# Nanobody substitutions against a MIP18 family-like protein

The target is a MIP18 family-like domain-containing protein from Chloroflexota.

Target sequence: MNTRDVEQKLRHVIDPELGIDIVSLGLVYGIEVEGEDVHIAMTTTSPQCPMGEALVGMVESVLEYGERDGTTSVEVVFDPPWDVRMADMAALRQLGLVPR

Starting nanobody (VHH), numbered sequentially along the chain: QVQLAESGGGLVQAGGSLRLSCAASGRLDDFLIMGWFRQAPGKERDFVAGIIIIDDEIYYADSVKGRFTITRDNYKNTLYLQMDSLKPEDTAVYYCKGEYVDYSLGRLETVWGQGTLVTVSS

The two are predicted to dock like this:
């Protein structure tokens, strides 16, 4: 499993408040793949997000599903703080934050 | 709390077919992931087949690829496992698993059914 495979799996994780996947929102700060082991650095839209534990669980679930031997670790960081401008252009349009 | 109930297990001759059902007490679309696992006597519970609900991305264990098919019926809130070309080594208790977000607890929850026994005789 390589970095692109991991990124595609993470697109199944939908932020419950915004309804957009965490990759498109720019919530994934880093993906490290070392053999069978995967490390994810990610954030939430705010440090007070009540769904942070659920997001971590969803990330772990989609990455560990199936016959995988490696480990998944997820680190939640808030520095730098997430800014909506970290979202990609399609996500910004879906949120109504980019003019035509 | 969401509940899962499996059915359809039984005794079947090698080369035969069986369809397992997993009825959910809630909507299938509320799950992130659902799937089937099995546990043979003296062994750990092993992955068989699974589905990521949002886009129907399906995964199979290598030992069952081409023989087993996972499907679902959202109207009946039921996940299925069609098992064809059964072998004695497929003998196990089969479990349905679901993972869903509990919004009141703010976390991903796992639920398992009680299991259904499949015995494949040679």
């Amino acid at each position: 499993m390589n970095t692109r495979d991991v990124e595609q799996k993470l697109r199944h994780v939908i932020d419950p408040e915004l309804g957009i996947d965490i990759v498109s929102l720019g919530l994934v700060y880093g993906i490290e793949v070392e053999g069978e082991d995967v490390h994810i650095a990610m954030t939430t839209t705010s440090p007070q997000c009540p769904m942070g534990e659920a997001l971590v669980g969803m990330v772990e679930s989609v990455l560990e599903y199936g016959e995988r031997d490696g480990t998944t670790s997820v680190e939640v960081v808030f520095d730098p703080p997430w800014d909506v401008r970290m979202a990609d252009m399609a996500a910004l349009r879906q949120l109504g934050l980019v003019p035509r | 709390q969401v509940q899962l109930a499996e059915s359809g297990g039984g005794l079947v001759q090698a080369g035969g077919s069986l369809r397992l059902s997993c009825a959910a007490s809630g909507r299938l679309d509320d799950f992130l992931i659902m799937g089937w696992f099995r546990q043979a006597p003296g062994k750990e519970r092993d992955f068989v087949a699974g589905i990521i609900i949002i886009d129907d991305e399906i995964y199979y264990a290598d030992s069952v690829k081409g023989r087993f098919t996972i499907t679902r019926d959202n109207y009946k809130n039921t996940l299925y496992l069609q098992m064809d070309s059964l072998k004695p080594e497929d003998t196990a208790v089969y479990y349905c698993k679901g993972e869903y977000v509990d919004y009141s607890l703010g976390r991903l929850e796992t639920v398992w059914g009680q299991g259904t026994l499949v015995t494949v005789s040679s």

All structures and binding changes here are computed predictions, not measurements.

## 1. E99D

The predicted binding call for E99D against the target is a gain. In the binder's CDR3, the shorter aspartate keeps glutamate's hydrogen bond to target S61 and adds packing on S61 and Y65, despite lying near the like-charged target E64. Binder F37 and K97 now pack on target Y65, and binder L108 on target S61. Binder I33 loses its packing on target S61 and V62, and binder M34 its backbone hydrogen bond to target Y65. The shorter acid may let the nanobody settle more snugly around that tyrosine. This variant becomes the running best.

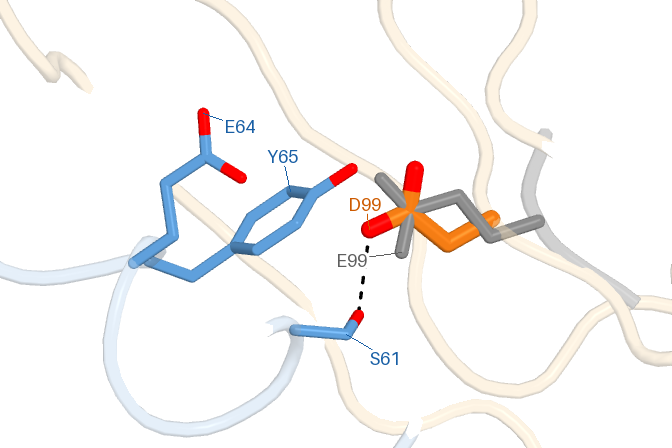
E99D beside target S61, E64 and Y65, with the old side chain in gray, the new one in orange and target residues in blue. Here and below, any dashes link polar atoms that lie close in one sampled model; only those that persist from model to model count as bonds in the text.

## 2. D99I

Predicted binding with D99I worsens sharply. No reliable complex emerges, so there are no new contacts to inspect. Isoleucine's side chain cannot make the hydrogen bond to target S61 that both acids provide, and its branched bulk may fit poorly beside target Y65. D99 stays.

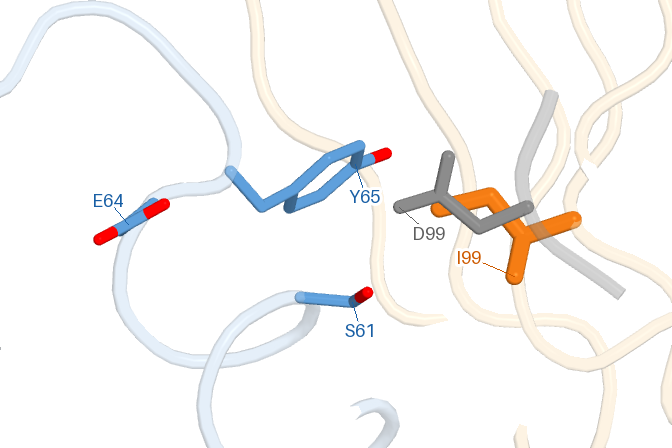
D99I with target S61, E64 and Y65.

## 3. L32V

Next to the running best, the L32V variant is predicted to bind about equally well. In CDR1, leucine packs on target M58 and V62, while the smaller valine reaches only M58. Binder L108 loses its packing on target S61, but binder D99 gains a hydrogen bond to target Y65, which may offset the losses. The substitution is not kept.

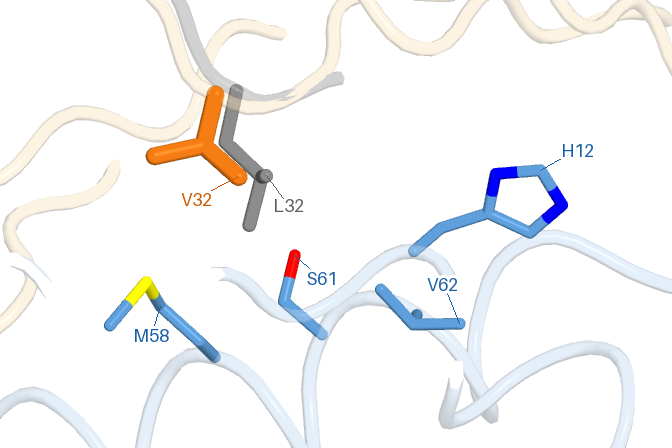
L32V with target H12, M58, S61 and V62.

## 4. V101L

Predicted affinity for the V101L variant goes down. This CDR3 valine rests on M58 in a target helix, whereas the longer leucine meets target P16 and M51 instead. Binder L108 also comes away from target S61. The new hydrophobic contacts apparently do not repay the packing lost along the helix, and V101 stays.

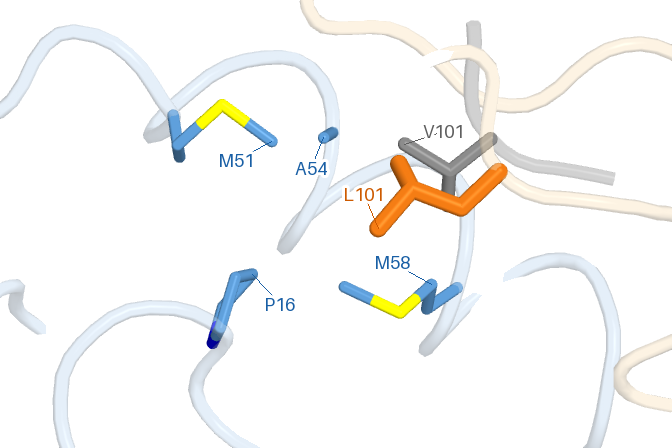
V101L with target P16, M51, A54 and M58.

## 5. K97Y

When introduced into this binder, K97Y severely impairs predicted binding. At the base of CDR3, lysine forms a salt bridge with target E64 and lies against target Y65. The tyrosine variant cannot be placed on the target with confidence. Losing the charge pair is a plausible cause, as is putting a rigid ring where a flexible chain fits. K97 is retained.

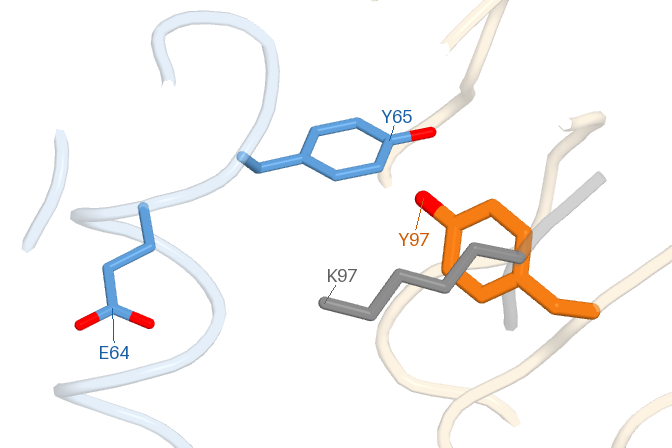
K97Y with target E64 and Y65.

## 6. Y59F

The computed binding call for Y59F is essentially no change. This CDR2 tyrosine only grazes target K9, H12 and Y65, and phenylalanine keeps just a faint contact with K9. The hydroxyl seems to contribute little in the current running best, which keeps Y59.

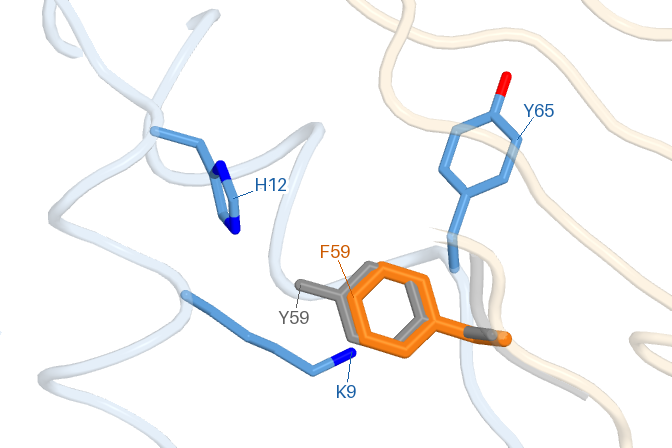
Y59F with target K9, H12 and Y65.

## 7. L108V

Modelled binding with L108V holds about level. At this CDR3 position, valine preserves leucine's packing on target G57 and M58 but falls short of S61, while binder D99 picks up a hydrogen bond to target Y65. A smaller hydrophobic side chain appears sufficient to cover this stretch of helix. With no clear gain, L108 stays.

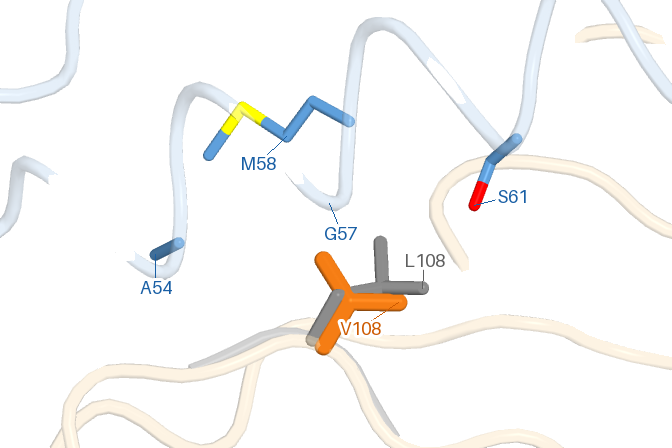
L108V with target A54, G57, M58 and S61.

## 8. M34F

Next to the running best, the M34F variant is expected to bind worse. Both methionine and phenylalanine at this CDR1 position merely brush target Y65, so the contacts do not explain the drop. This side chain usually points into a nanobody's core, where a rigid ring might disturb the packing. M34 is retained.

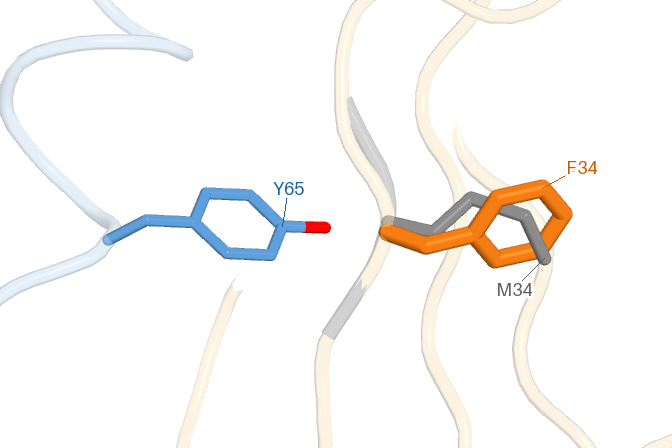
M34F with target Y65.

## 9. G35P

Predicted affinity for the G35P variant goes down steeply. Glycine at the end of CDR1 hardly meets target Y65, while proline packs against it. Binder A61 gains packing on target E67, and binder L108 loses it on target S61. These shifts hardly account for so large a loss. Proline restricts the backbone and removes its amide hydrogen, which may distort the strand, and G35 stays.

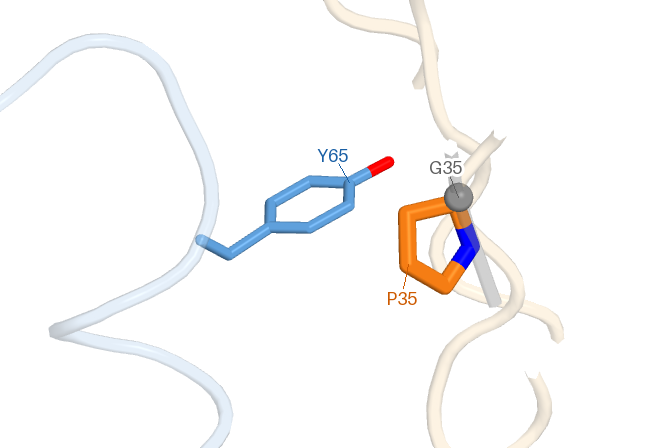
G35P with target Y65.

## 10. E57A

When introduced into this binder, E57A improves predicted binding. The CDR2 glutamate packs on target H12, and alanine only skims it, but binder Y59 now packs on that histidine. Trimming the long acid may make room for an aromatic ring that suits the imidazole better. The running best now carries E99D and E57A.

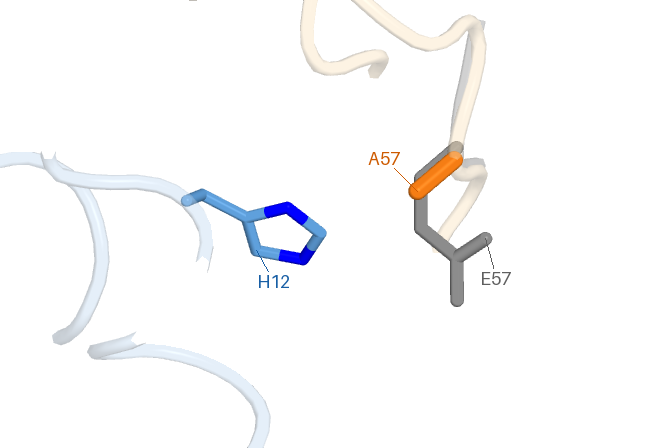
E57A with target H12.

## 11. A57L

The predicted binding call for A57L is a large loss. Leucine restores packing from position 57 onto target H12, and binder D55 packs there too. Binder Y59, however, loses both its packing and its hydrogen bond to the histidine. Together with the glutamate result, this suggests that a larger residue at 57, charged or hydrophobic, displaces a more useful partner. A57 stays.

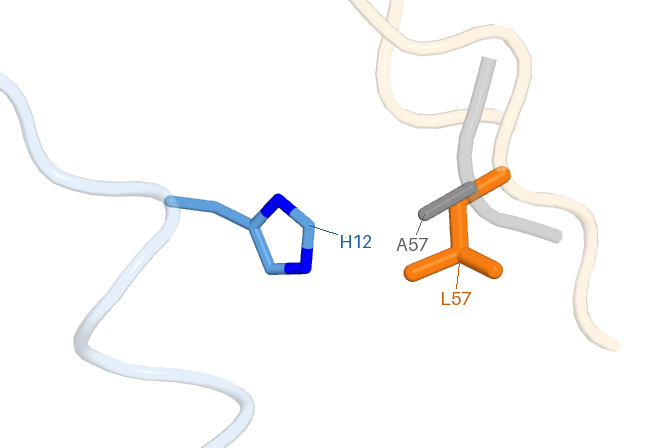
A57L with target H12.

## 12. D99I

Computed binding with D99I, this time alongside E57A, again worsens greatly. Aspartate hydrogen-bonds to target S61 and packs on S61 and Y65, whereas isoleucine yields no trustworthy bound arrangement. The change in CDR2 does not seem to relieve the need for a polar side chain here, and D99 is retained.

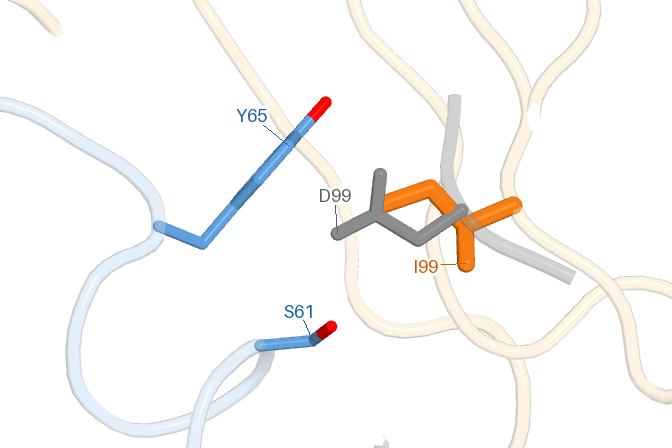
D99I with target S61 and Y65.

## 13. R107K

Next to the running best, the R107K variant is predicted to bind about as well. Arginine and lysine at this CDR3 position both pack on target E53, and no other contact shifts. Either long, positively charged side chain appears to serve, with no special role for the guanidinium group. R107 stays.

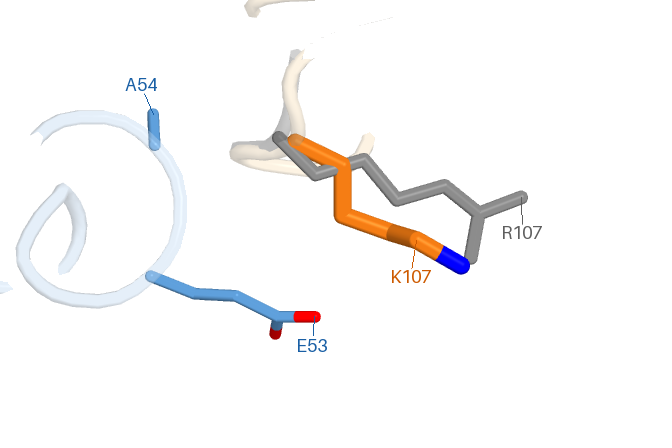
R107K with target E53 and A54.

## 14. G98T

Predicted affinity for the G98T variant falls sharply. This CDR3 glycine lightly touches target Y65, and threonine makes no consistent target contact. Binder L32 gains packing on target V62, and binder M34 a backbone hydrogen bond to target Y65. Meanwhile binder Y59 loses its packing on target K9 and H12 and its hydrogen bond to H12. A branched side chain between binder K97 and D99 may shift how the whole nanobody sits. G98 is retained.

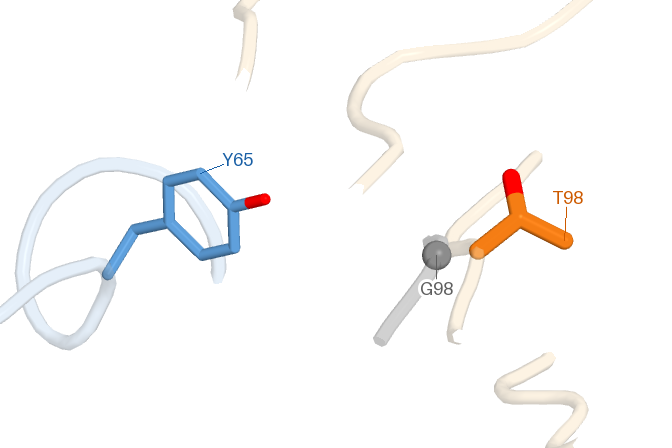
G98T with target Y65.

## 15. L32F

When introduced into this binder, L32F improves modelled binding. In the running best, this CDR1 leucine packs only on target M58, while phenylalanine spans target V13, M58 and V62. The larger ring probably fills a hydrophobic patch between the target's loop and helix, outweighing the lost contact of binder L108 with target S61. L32F joins E99D and E57A in the running best.

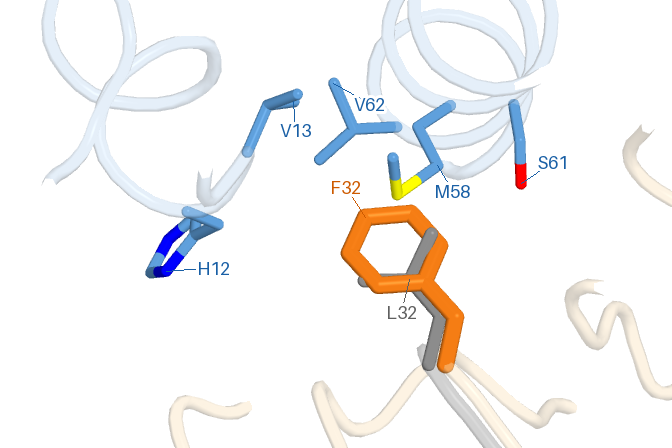
L32F with target H12, V13, M58, S61 and V62.

## 16. I52T

The computed binding call for I52T is little or no change. Threonine in CDR2 packs on target H12, as isoleucine does. Binder D55 and A57 gain packing on that histidine while binder Y59 loses it, and binder Y103 reaches target P16. These exchanges seem to cancel out, so I52 stays.

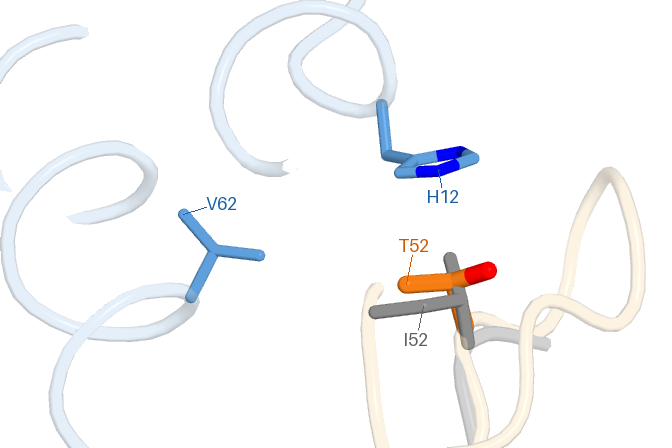
I52T with target H12 and V62.

## 17. I33F

Predicted binding with I33F becomes far worse. The CDR1 isoleucine packs on target V62 and Y65, and phenylalanine keeps only Y65. That tyrosine also changes partners, leaving binder F37 and K97 for binder I52 and Y59. The bulky ring may push it out of a favorable seat. I33 is retained.

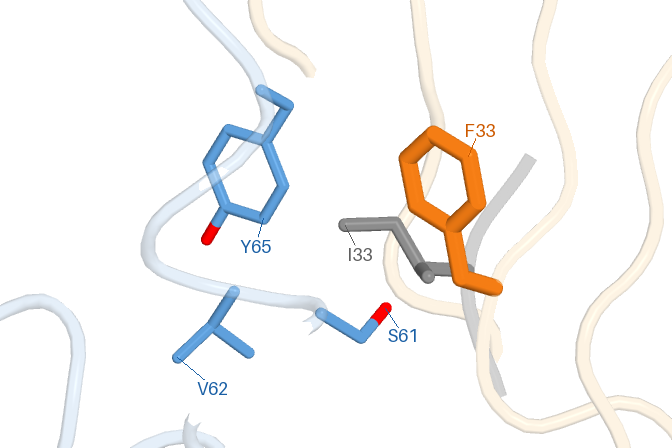
I33F with target S61, V62 and Y65.

## 18. F32I

Next to the running best, the F32I variant is expected to bind worse. Isoleucine holds on to target M58 but gives up V13 and V62. Like leucine and valine at this position, it seems too small to bridge the whole patch that phenylalanine covers. F32 stays.

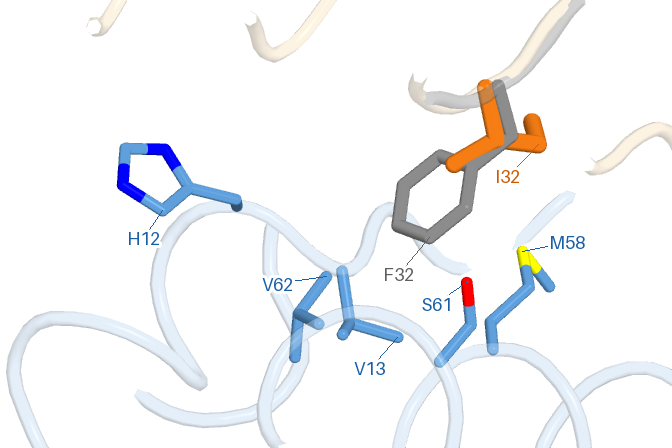
F32I with target H12, V13, M58, S61 and V62.

## 19. I33D

Predicted affinity for the I33D variant drops steeply. Aspartate forms hydrogen bonds to target S61 and Y65 and still packs on Y65, but loses V62. As with I33F, target Y65 trades binder F37 and K97 for binder I52 and Y59. Neither the new bonds nor the separation of binder D99 from the like-charged target E64 compensates. Both replacements suggest that isoleucine's nonpolar shape helps seat the tyrosine, and I33 stays.

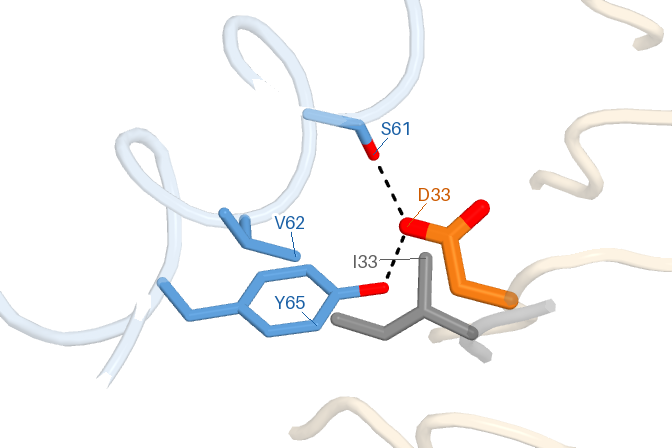
I33D with target S61, V62 and Y65.

## The best design

The overall best carries L32F, E57A and E99D. It is predicted to bind far better than the starting nanobody, and its interface is modelled with confidence.

Final sequence: QVQLAESGGGLVQAGGSLRLSCAASGRLDDFFIMGWFRQAPGKERDFVAGIIIIDDAIYYADSVKGRFTITRDNYKNTLYLQMDSLKPEDTAVYYCKGDYVDYSLGRLETVWGQGTLVTVSS

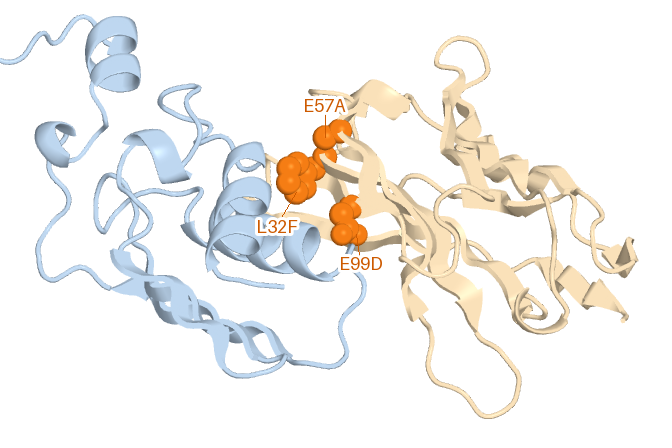
The whole final complex, with the target in pale blue, the binder in pale orange and the side chains from L32F, E57A and E99D as orange spheres.

## What this target wants from a binder

The predictions favor a close fit around target Y65, supplied by binder I33, K97 and D99 together with framework F37 and F47. They prefer a medium-sized aliphatic side chain at binder position 33, a flexible positive one at 97 to pair with target E64, and a short hydrogen-bond acceptor at 99 for target S61.

Around target M58, they favor hydrophobic cover from the binder: an aromatic ring at 32 that also reaches target V13 and V62, a compact valine at 101, and leucine or valine at 108. At target H12, they favor a small residue at binder position 57, apparently leaving room for binder Y59 while binder D55 supplies a hydrogen bond. Binder I52T and R107K are about neutral, as is Y59F, although it is tested only with E57 still present.

The binder changes to avoid, by these predictions, are a ring or an acid at 33, tyrosine at 97, isoleucine at 99, and added bulk at 34, 57 or 101. Binder G35 and G98 are also best kept, since the replacement tried at each brings a large predicted loss even though the glycines make little contact with the target.